# Redesigning a minibinder against a bacterial universal stress protein

Our target was a bacterial universal stress protein: MYKTILVPVDILEEDLTNKAIDSALKIARETGAKLHFLHVLPISSAIINAYALGYMEIKDKATIKAEHNLKVLVDSIDLPIDHISYSIAFGSPRDEITATANEIDADLIVIGSRRPNITTHLLGSNSSGVVRYAKTSVLVVR

We started from this minibinder: MSRRSIRRAKRALESLFEALLNDEPPDEEDAREFLRSFFRAYRGDEGSSEEVRELFDEYAEVIVYVLARILEERRQ

Predicted structure:
């Protein structure tokens, strides 16, 4: 029985994110679990140090846009409003997903994963890192 | 800023985001052009136009992803 499901959303993988949302929603309807949507904006210390004034302004504007998009998504979900929440985090997706799961006491993470290709092997996969380090169950959708 | 300058800035940003979506390395010339445009927009070194700032404000989320990618690549 699941009580709290974390669903990372990824603008770089719209189709996989939609599949993850659909799977999480199906589980939430069957179990009564709450859904928490997480959008991670990638921020590095190099960006902050090198472009502090310009980057902080862009970060603030990107946060507003990400929050608006999450609100639109949340409004489209057919669940009671007290069963849906969202947040925006800043950093590496792998680290922020696992940190958020711990903070909200999630008992399931539903995440999309694409097939590896030569380029992604160099950069790693967010889903493989989440599976390795999460202390909760992870459902990987393809 | 001229229409040509705005088109160059937008083209560079779109190229970099397309590379990111396809898991491809960013084009070096596009990265250089985008960084130059971003730098001018927020530092005002050459009287950067409000139109360039408005473009970047509209694409703020995309810009964050692109900046993360091209600056992390250069740290390596």
């Amino acid at each position: 029985m699941y009580k709290t499901i974390l669903v990372p959303v990824d603008i770089l993988e719209e189709d996989l994110t939609n599949k993850a949302i659909d799977s999480a929603l199906k589980i939430a309807r069957e179990t009564g679990a709450k859904l928490h949507f997480l959008h991670v904006l990638p921020i590095s210390s190099a960006i902050i140090n090198a472009y502090a004034l310009g980057y902080m302004e862009i970060k603030d504007k990107a946060t507003i846009k990400a929050e608006h998009n999450l609100k639109v998504l949340v409004d489209s979900i057919d669940l009671p409003i007290d069963h849906i929440s969202y947040s925006i985090a800043f950093g590496s997706p792998r680290d922020e997903i696992t940190a958020t799961a711990n903070e909200i006491d999630a008992d399931l993470i539903v995440i999309g994963s694409r097939r590896p290709n030569i380029t992604t092997h160099l950069l790693g996969s967010n889903s493989s890192g989440v599976v390795r380090y999460a202390k909760t169950s992870v459902l990987v959708v393809r | 800023m001229s229409r040509r300058s705005i088109r160059r800035a937008k083209r560079a940003l779109e190229s970099l985001f397309e590379a990111l979506l396809n898991d491809e390395p960013p084009d070096e010339e596009d990265a250089r052009e985008f960084l130059r445009s971003f730098f001018r927009a927020y530092r005002g070194d050459e009287g950067s136009s409000e139109e360039v700032r408005e473009l970047f404000d509209e694409y703020a989320e995309v810009i964050v992803y692109v900046l993360a990618r091209i600056l992390e690549e250069r740290r390596q």

Nothing here was measured; every structure and every effect on binding was computed.

## R53E+I63L+Y65F

The R53E+I63L+Y65F variant was predicted to bind far more weakly than the starting design. No reliable pose emerged, so we had only the old contacts to go on. Binder R53 had formed a salt bridge with target E57, which glutamate might repel. Phenylalanine lacked the hydroxyl for Y65's hydrogen bonds to the target's H39 and V40 backbone, and I63L reshaped a side chain facing target I58. Any of these could have mattered.

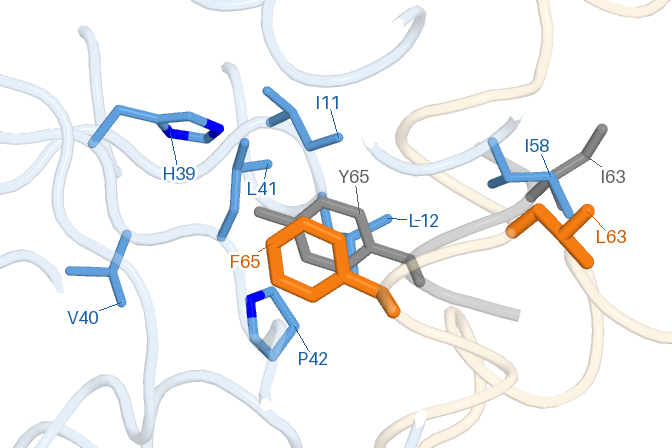
Y65F and I63L near target H39, V40 and I58, with old side chains gray, new ones orange and target residues blue. The close-ups each come from a single predicted structure, whose polar contacts are dashed; the text goes by what most predictions agree on, which may be fewer bonds.

## L71A

Introducing L71A left predicted affinity about the same. Alanine still reached target I47, suggesting that leucine's extra carbons added little in this setting. We kept the starting design.

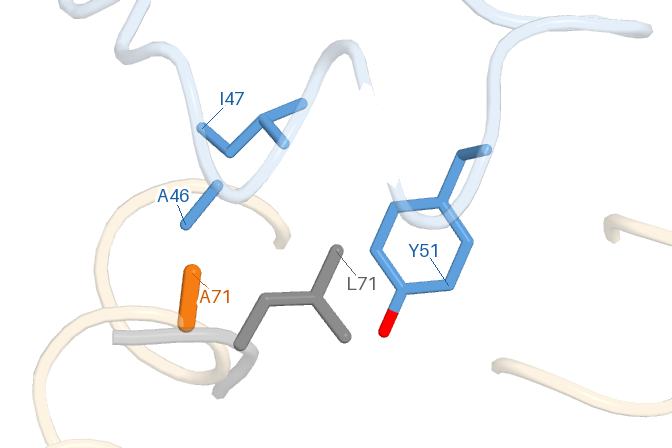
L71A beside target A46, I47 and Y51.

## Y59D

Here's what Y59D did: it left computed affinity essentially unchanged. This loop tyrosine had only grazed target K65, and aspartate made no lasting contact, so there was probably little to lose. It was not kept.

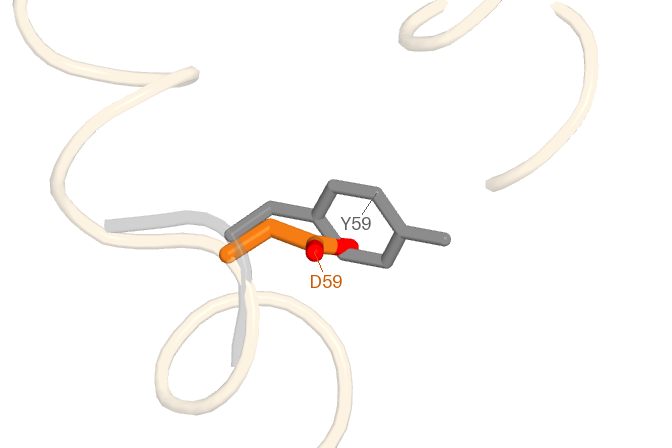
Y59D, with no target residue close enough to draw.

## F39W+F56H+Y65F

We then looked at F39W+F56H+Y65F, and the prediction was reduced binding. Binder F39 had rested on target Y51, while F56 had brushed target I58. The hydroxyl at position 65 was gone again, but with other replacements present and no trustworthy pose, it remained only a suspect.

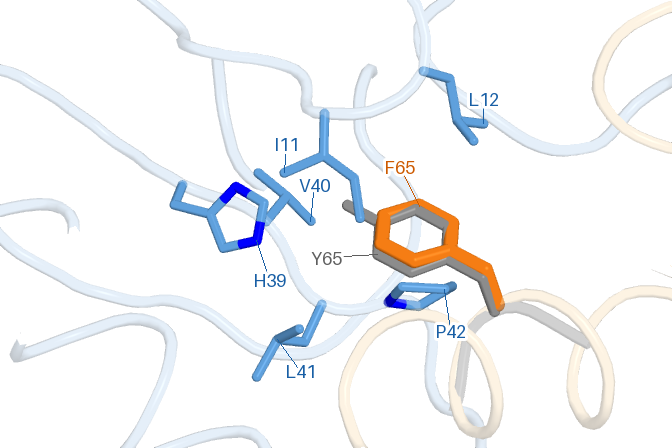
Y65F among target I11, L12, H39 and P42.

## D23E+E61R+E72D

D23E+E61R+E72D yielded a binder expected to grip far less firmly. Binder D23 had touched target T119 and T120, while E72 had no steady partner. E61 had hydrogen-bonded to target H39, where a longer, positive arginine might fit poorly, though the variant could not be placed with confidence.

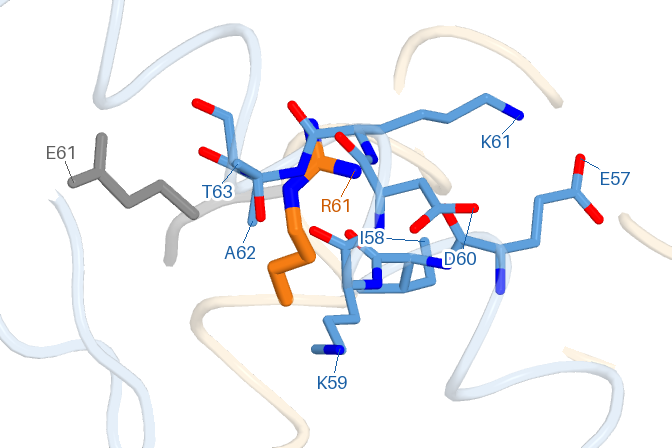
E61R laid onto the earlier design's pose, near target E57, I58 and K61.

## L35M+E58L+A60L

Under L35M+E58L+A60L, modelled affinity fell steeply, and the pose became uncertain. Binder L35 had touched target Y51, and E58's backbone had hydrogen-bonded to target K65. Little A60 had nestled against target I58, K61 and A62, so crowding by leucine was one possible cause.

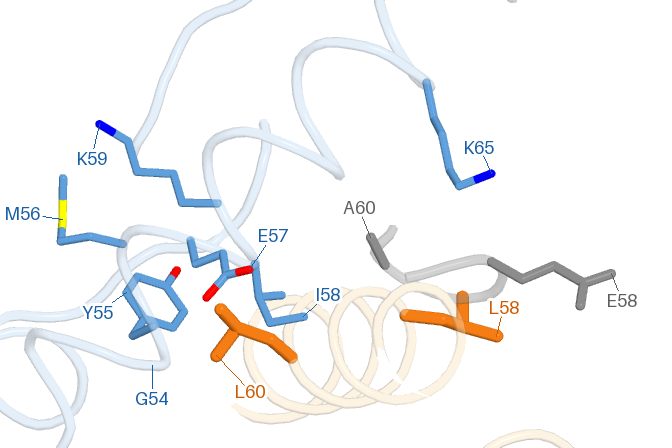
A60L and E58L laid onto the earlier design's pose, near target I58 and K65.

## L20F+F38W+Y59Q

The L20F+F38W+Y59Q variant was expected to bind much more weakly. Binder L20 and Y59 had hardly met the target, but F38 had lain against its G54 and I58. Tryptophan may have been too broad for that helical surface, although we had no dependable pose to check.

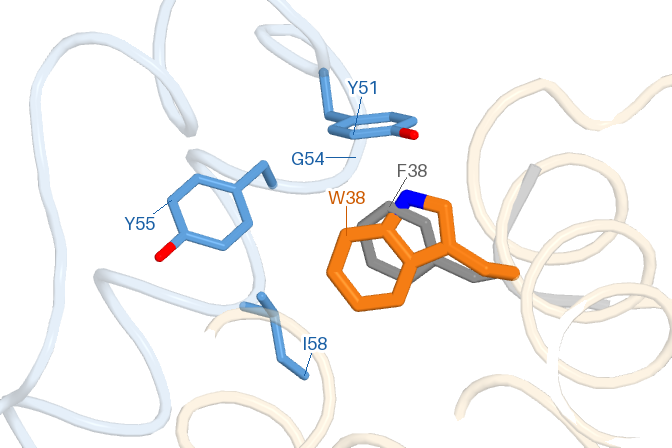
F38W against target G54, Y55 and I58.

## L71Y

Introducing L71Y raised predicted affinity. From the binder's fourth helix, leucine had packed against target I47 alone. Tyrosine spread across target A46, I47, A50 and Y51, and its backbone hydrogen-bonded to Y51. The ring presumably covered this largely hydrophobic patch more fully. This became the best design so far.

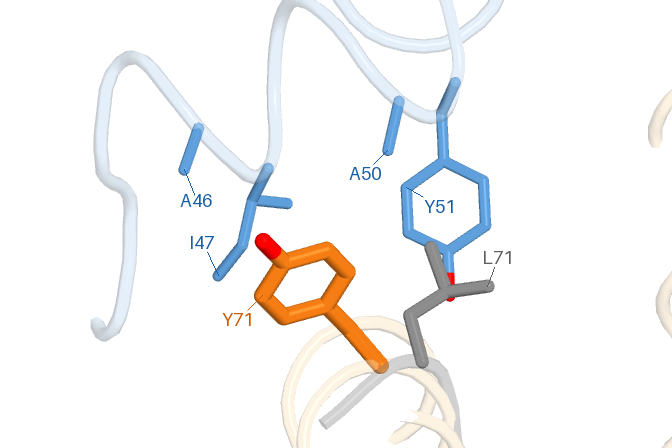
L71Y beside target A46, I47, A50 and Y51.

## F39R

Here's what F39R did to that new design: it kept predicted affinity about level. Arginine gave up phenylalanine's packing against target Y51, while binder R69 picked up target L123. The lost contact was perhaps dispensable, or offset. F39 stayed.

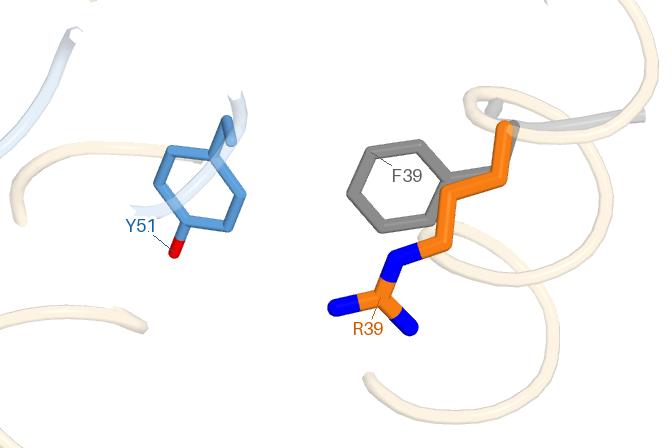
F39R near target Y51.

## F17H+E24G+F38V

For F17H+E24G+F38V, the predicted call was weaker binding. Histidine lost F17's contact with target L12, and valine touched target Y55 instead of G54 and I58. Position 24 stayed off the interface, while binder E61 lost its hydrogen bond to target H39. Reduced aromatic packing was a plausible cause, though no replacement was isolated.

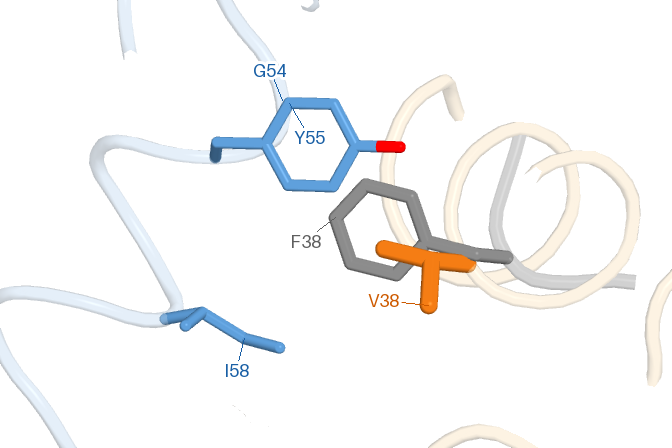
F38V beside target G54, Y55 and I58.

## P25G

P25G yielded a binder that, as modelled, probably held on less firmly. Neither loop residue had a steady target contact, so there was no direct explanation. Glycine may have loosened the loop; elsewhere, binder R53 lost its salt bridge to target E57.

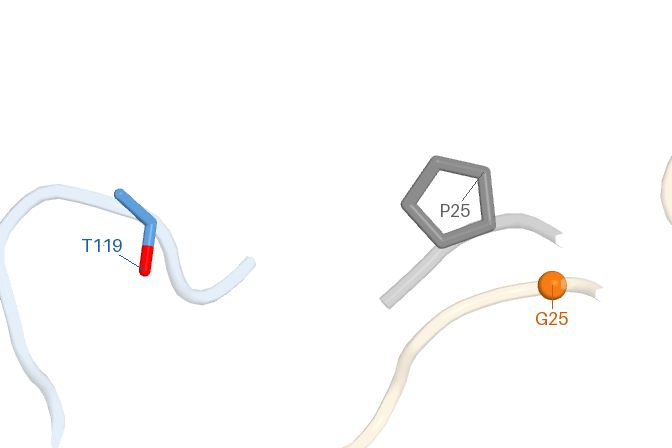
P25G with target T119.

## R69F

Under R69F, computed affinity hardly moved. This fourth-helix position traded target L122 for T120 and L123, and binder L20 and A68 also reached L123. Losses elsewhere, including binder R53's salt bridge, may have cancelled the added hydrophobic packing. We kept R69.

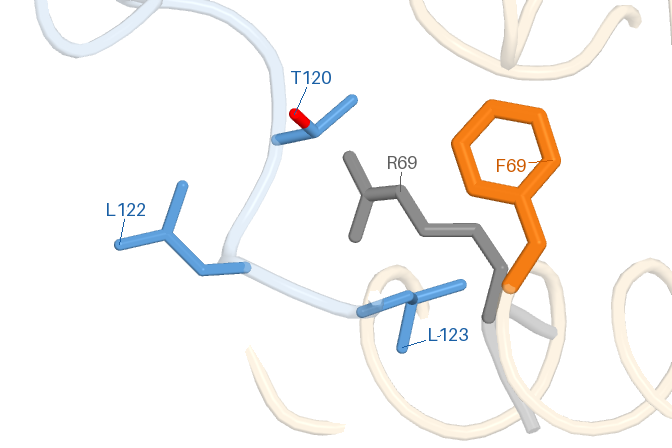
R69F near target T120, L122 and L123.

## L67W

The L67W variant was predicted to bind more weakly than the best design so far. Tryptophan retained target Y51 and Y55 and added I47, but the backbone hydrogen bond to Y51 disappeared. Binder L35, R53 and V64 also lost contacts, suggesting that the bulky ring nudged the interface out of place.

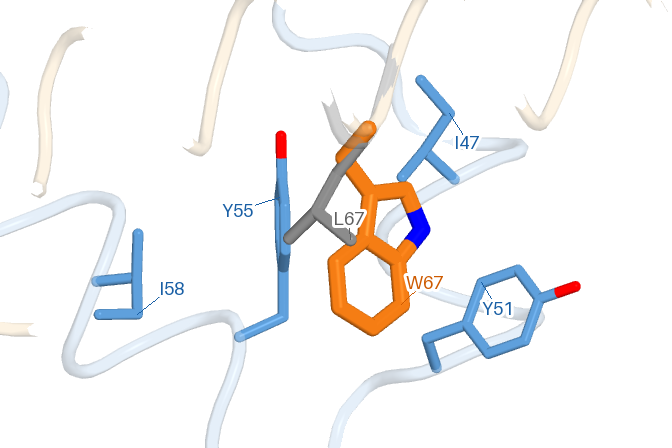
L67W among target I47, Y51 and Y55.

## Y42M

Introducing Y42M roughly preserved modelled affinity. On the binder's second helix, methionine still covered target G54 and exchanged target E57 for I58. An aromatic ring seemed unnecessary here, but the replacement was not carried forward.

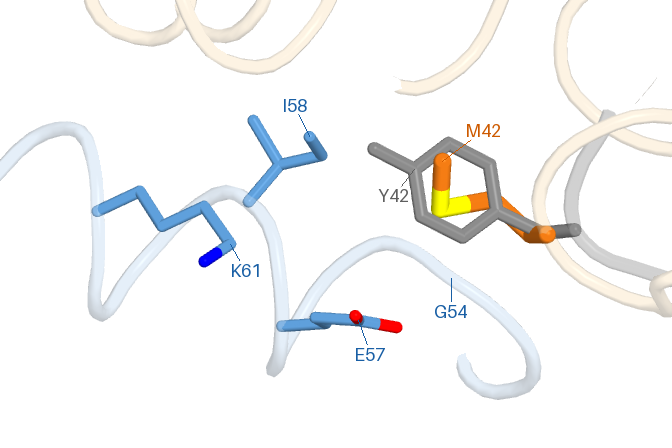
Y42M beside target G54, E57 and I58.

## L21R+A60P+Y65R

Here's what L21R+A60P+Y65R did: it raised predicted affinity. Binder position 21 exchanged packing on target L12 for a salt bridge with target E13, despite the target's positive R114 nearby. R65 gave up tyrosine's hydrogen bond and some packing, but still lay against target L12 and P42 and paired with target D10. P60 kept alanine's contacts at the start of the fourth helix, where proline is often tolerated. Binder D23 also gained hydrogen bonds to target S125.

Matching the acidic target loop with positive charges plausibly helped, although no single replacement could take the credit. All three joined L71Y in the best design so far.

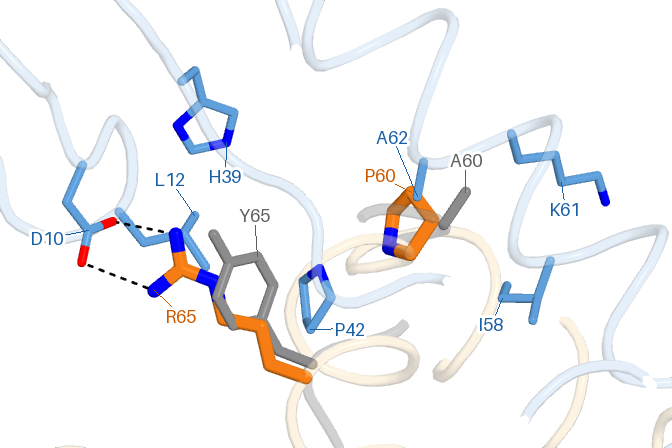
Y65R and A60P near target D10, L12, P42 and I58.

## Y42Q+E58A+E61R

We looked at Y42Q+E58A+E61R, and the prediction was sharply reduced binding, with no credible pose. Binder E61 had packed against target L12, H39 and L41, hydrogen-bonding to H39. Arginine was again a suspect, but so was disturbing Y42's packing on target G54 and E57, or E58's backbone bond to target K65.

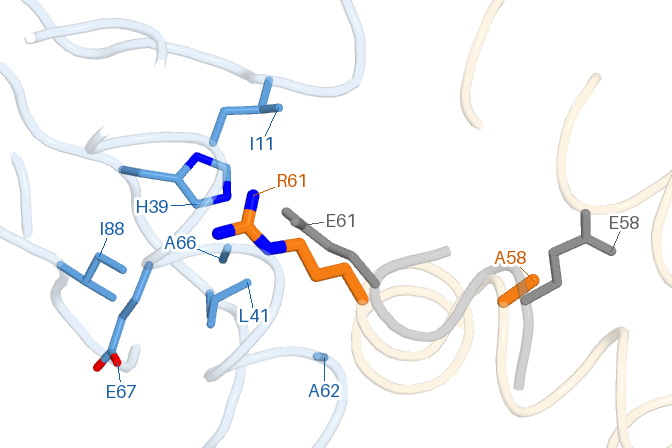
E61R and E58A laid onto the earlier design's pose, near target H39, L41 and A66.

## L35W+Y42I+E61F

L35W+Y42I+E61F yielded a binder predicted to grip much more loosely. Phenylalanine could not supply E61's hydrogen bond to target H39, tryptophan added bulk near target Y51, and isoleucine put a branched side chain opposite target G54. With the pose unresolved, so was the cause.

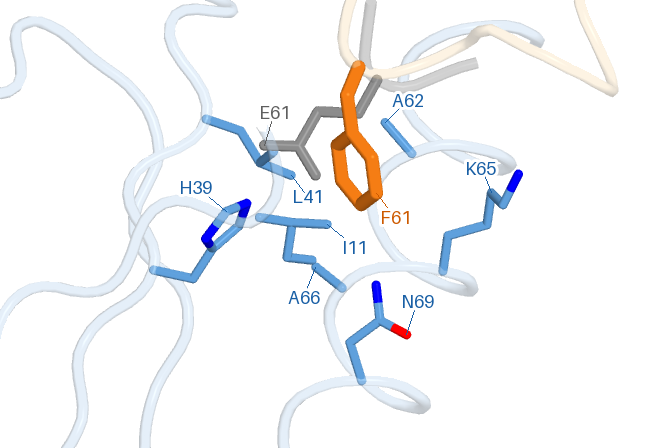
E61F among target I11, H39 and L41.

## Y71L

Under Y71L, predicted affinity dropped steeply. Leucine still touched target A46, I47 and Y51, but lost A50 and the backbone hydrogen bond to Y51. Binder D23 also let go of target S125. This reversal supported the idea that tyrosine helped seat the whole binder, and Y71 stayed.

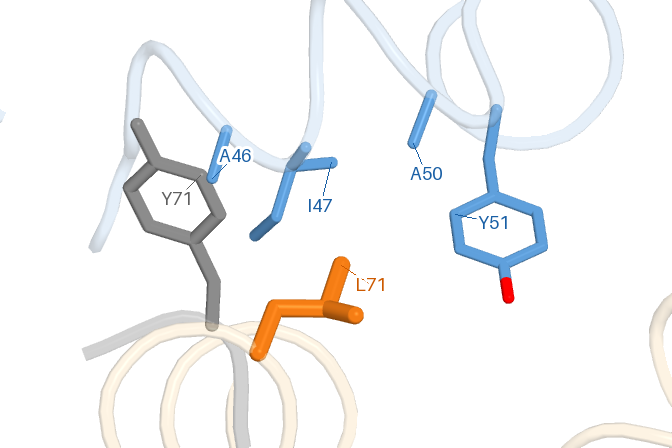
Y71L beside target A46, I47, A50 and Y51.

## L21R+A60P+Y65R+L71Y, taken together

The best design overall carried L21R+A60P+Y65R+L71Y and was predicted to bind far better than the start, with a confidently modelled interface.

Its sequence was: MSRRSIRRAKRALESLFEALRNDEPPDEEDAREFLRSFFRAYRGDEGSSEEVRELFDEYPEVIVRVLARIYEERRQ

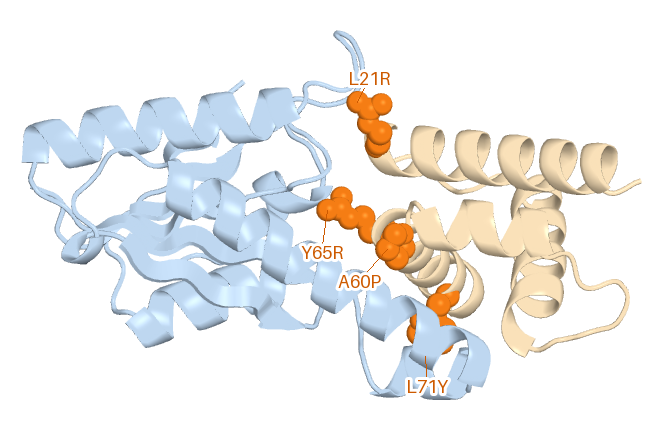
The final complex, with the target pale blue, the binder pale orange and the replaced side chains as orange spheres.

So what did this target want? Most clearly, the predictions favored tyrosine at binder position 71, covering target A46, I47, A50 and Y51. As a group, they favored arginines at 21 and 65, facing target E13 and D10, with compact proline at 60. Around these, the binder retained hydrophobic F17 on target L12, and F38, I63, V64 and L67 along the target surface around Y55 and I58. Binder E61 and D23 supplied hydrogen bonds to target H39 and S125. Binder positions 39, 42, 59 and 69 each tolerated the lone replacement tried.

The predictions argued against returning to leucine at 71, tryptophan at 67 and probably glycine at 25. They also disfavored combinations containing Y65F or A60L, or replacing F38 or E61, although none of those replacements was tested alone.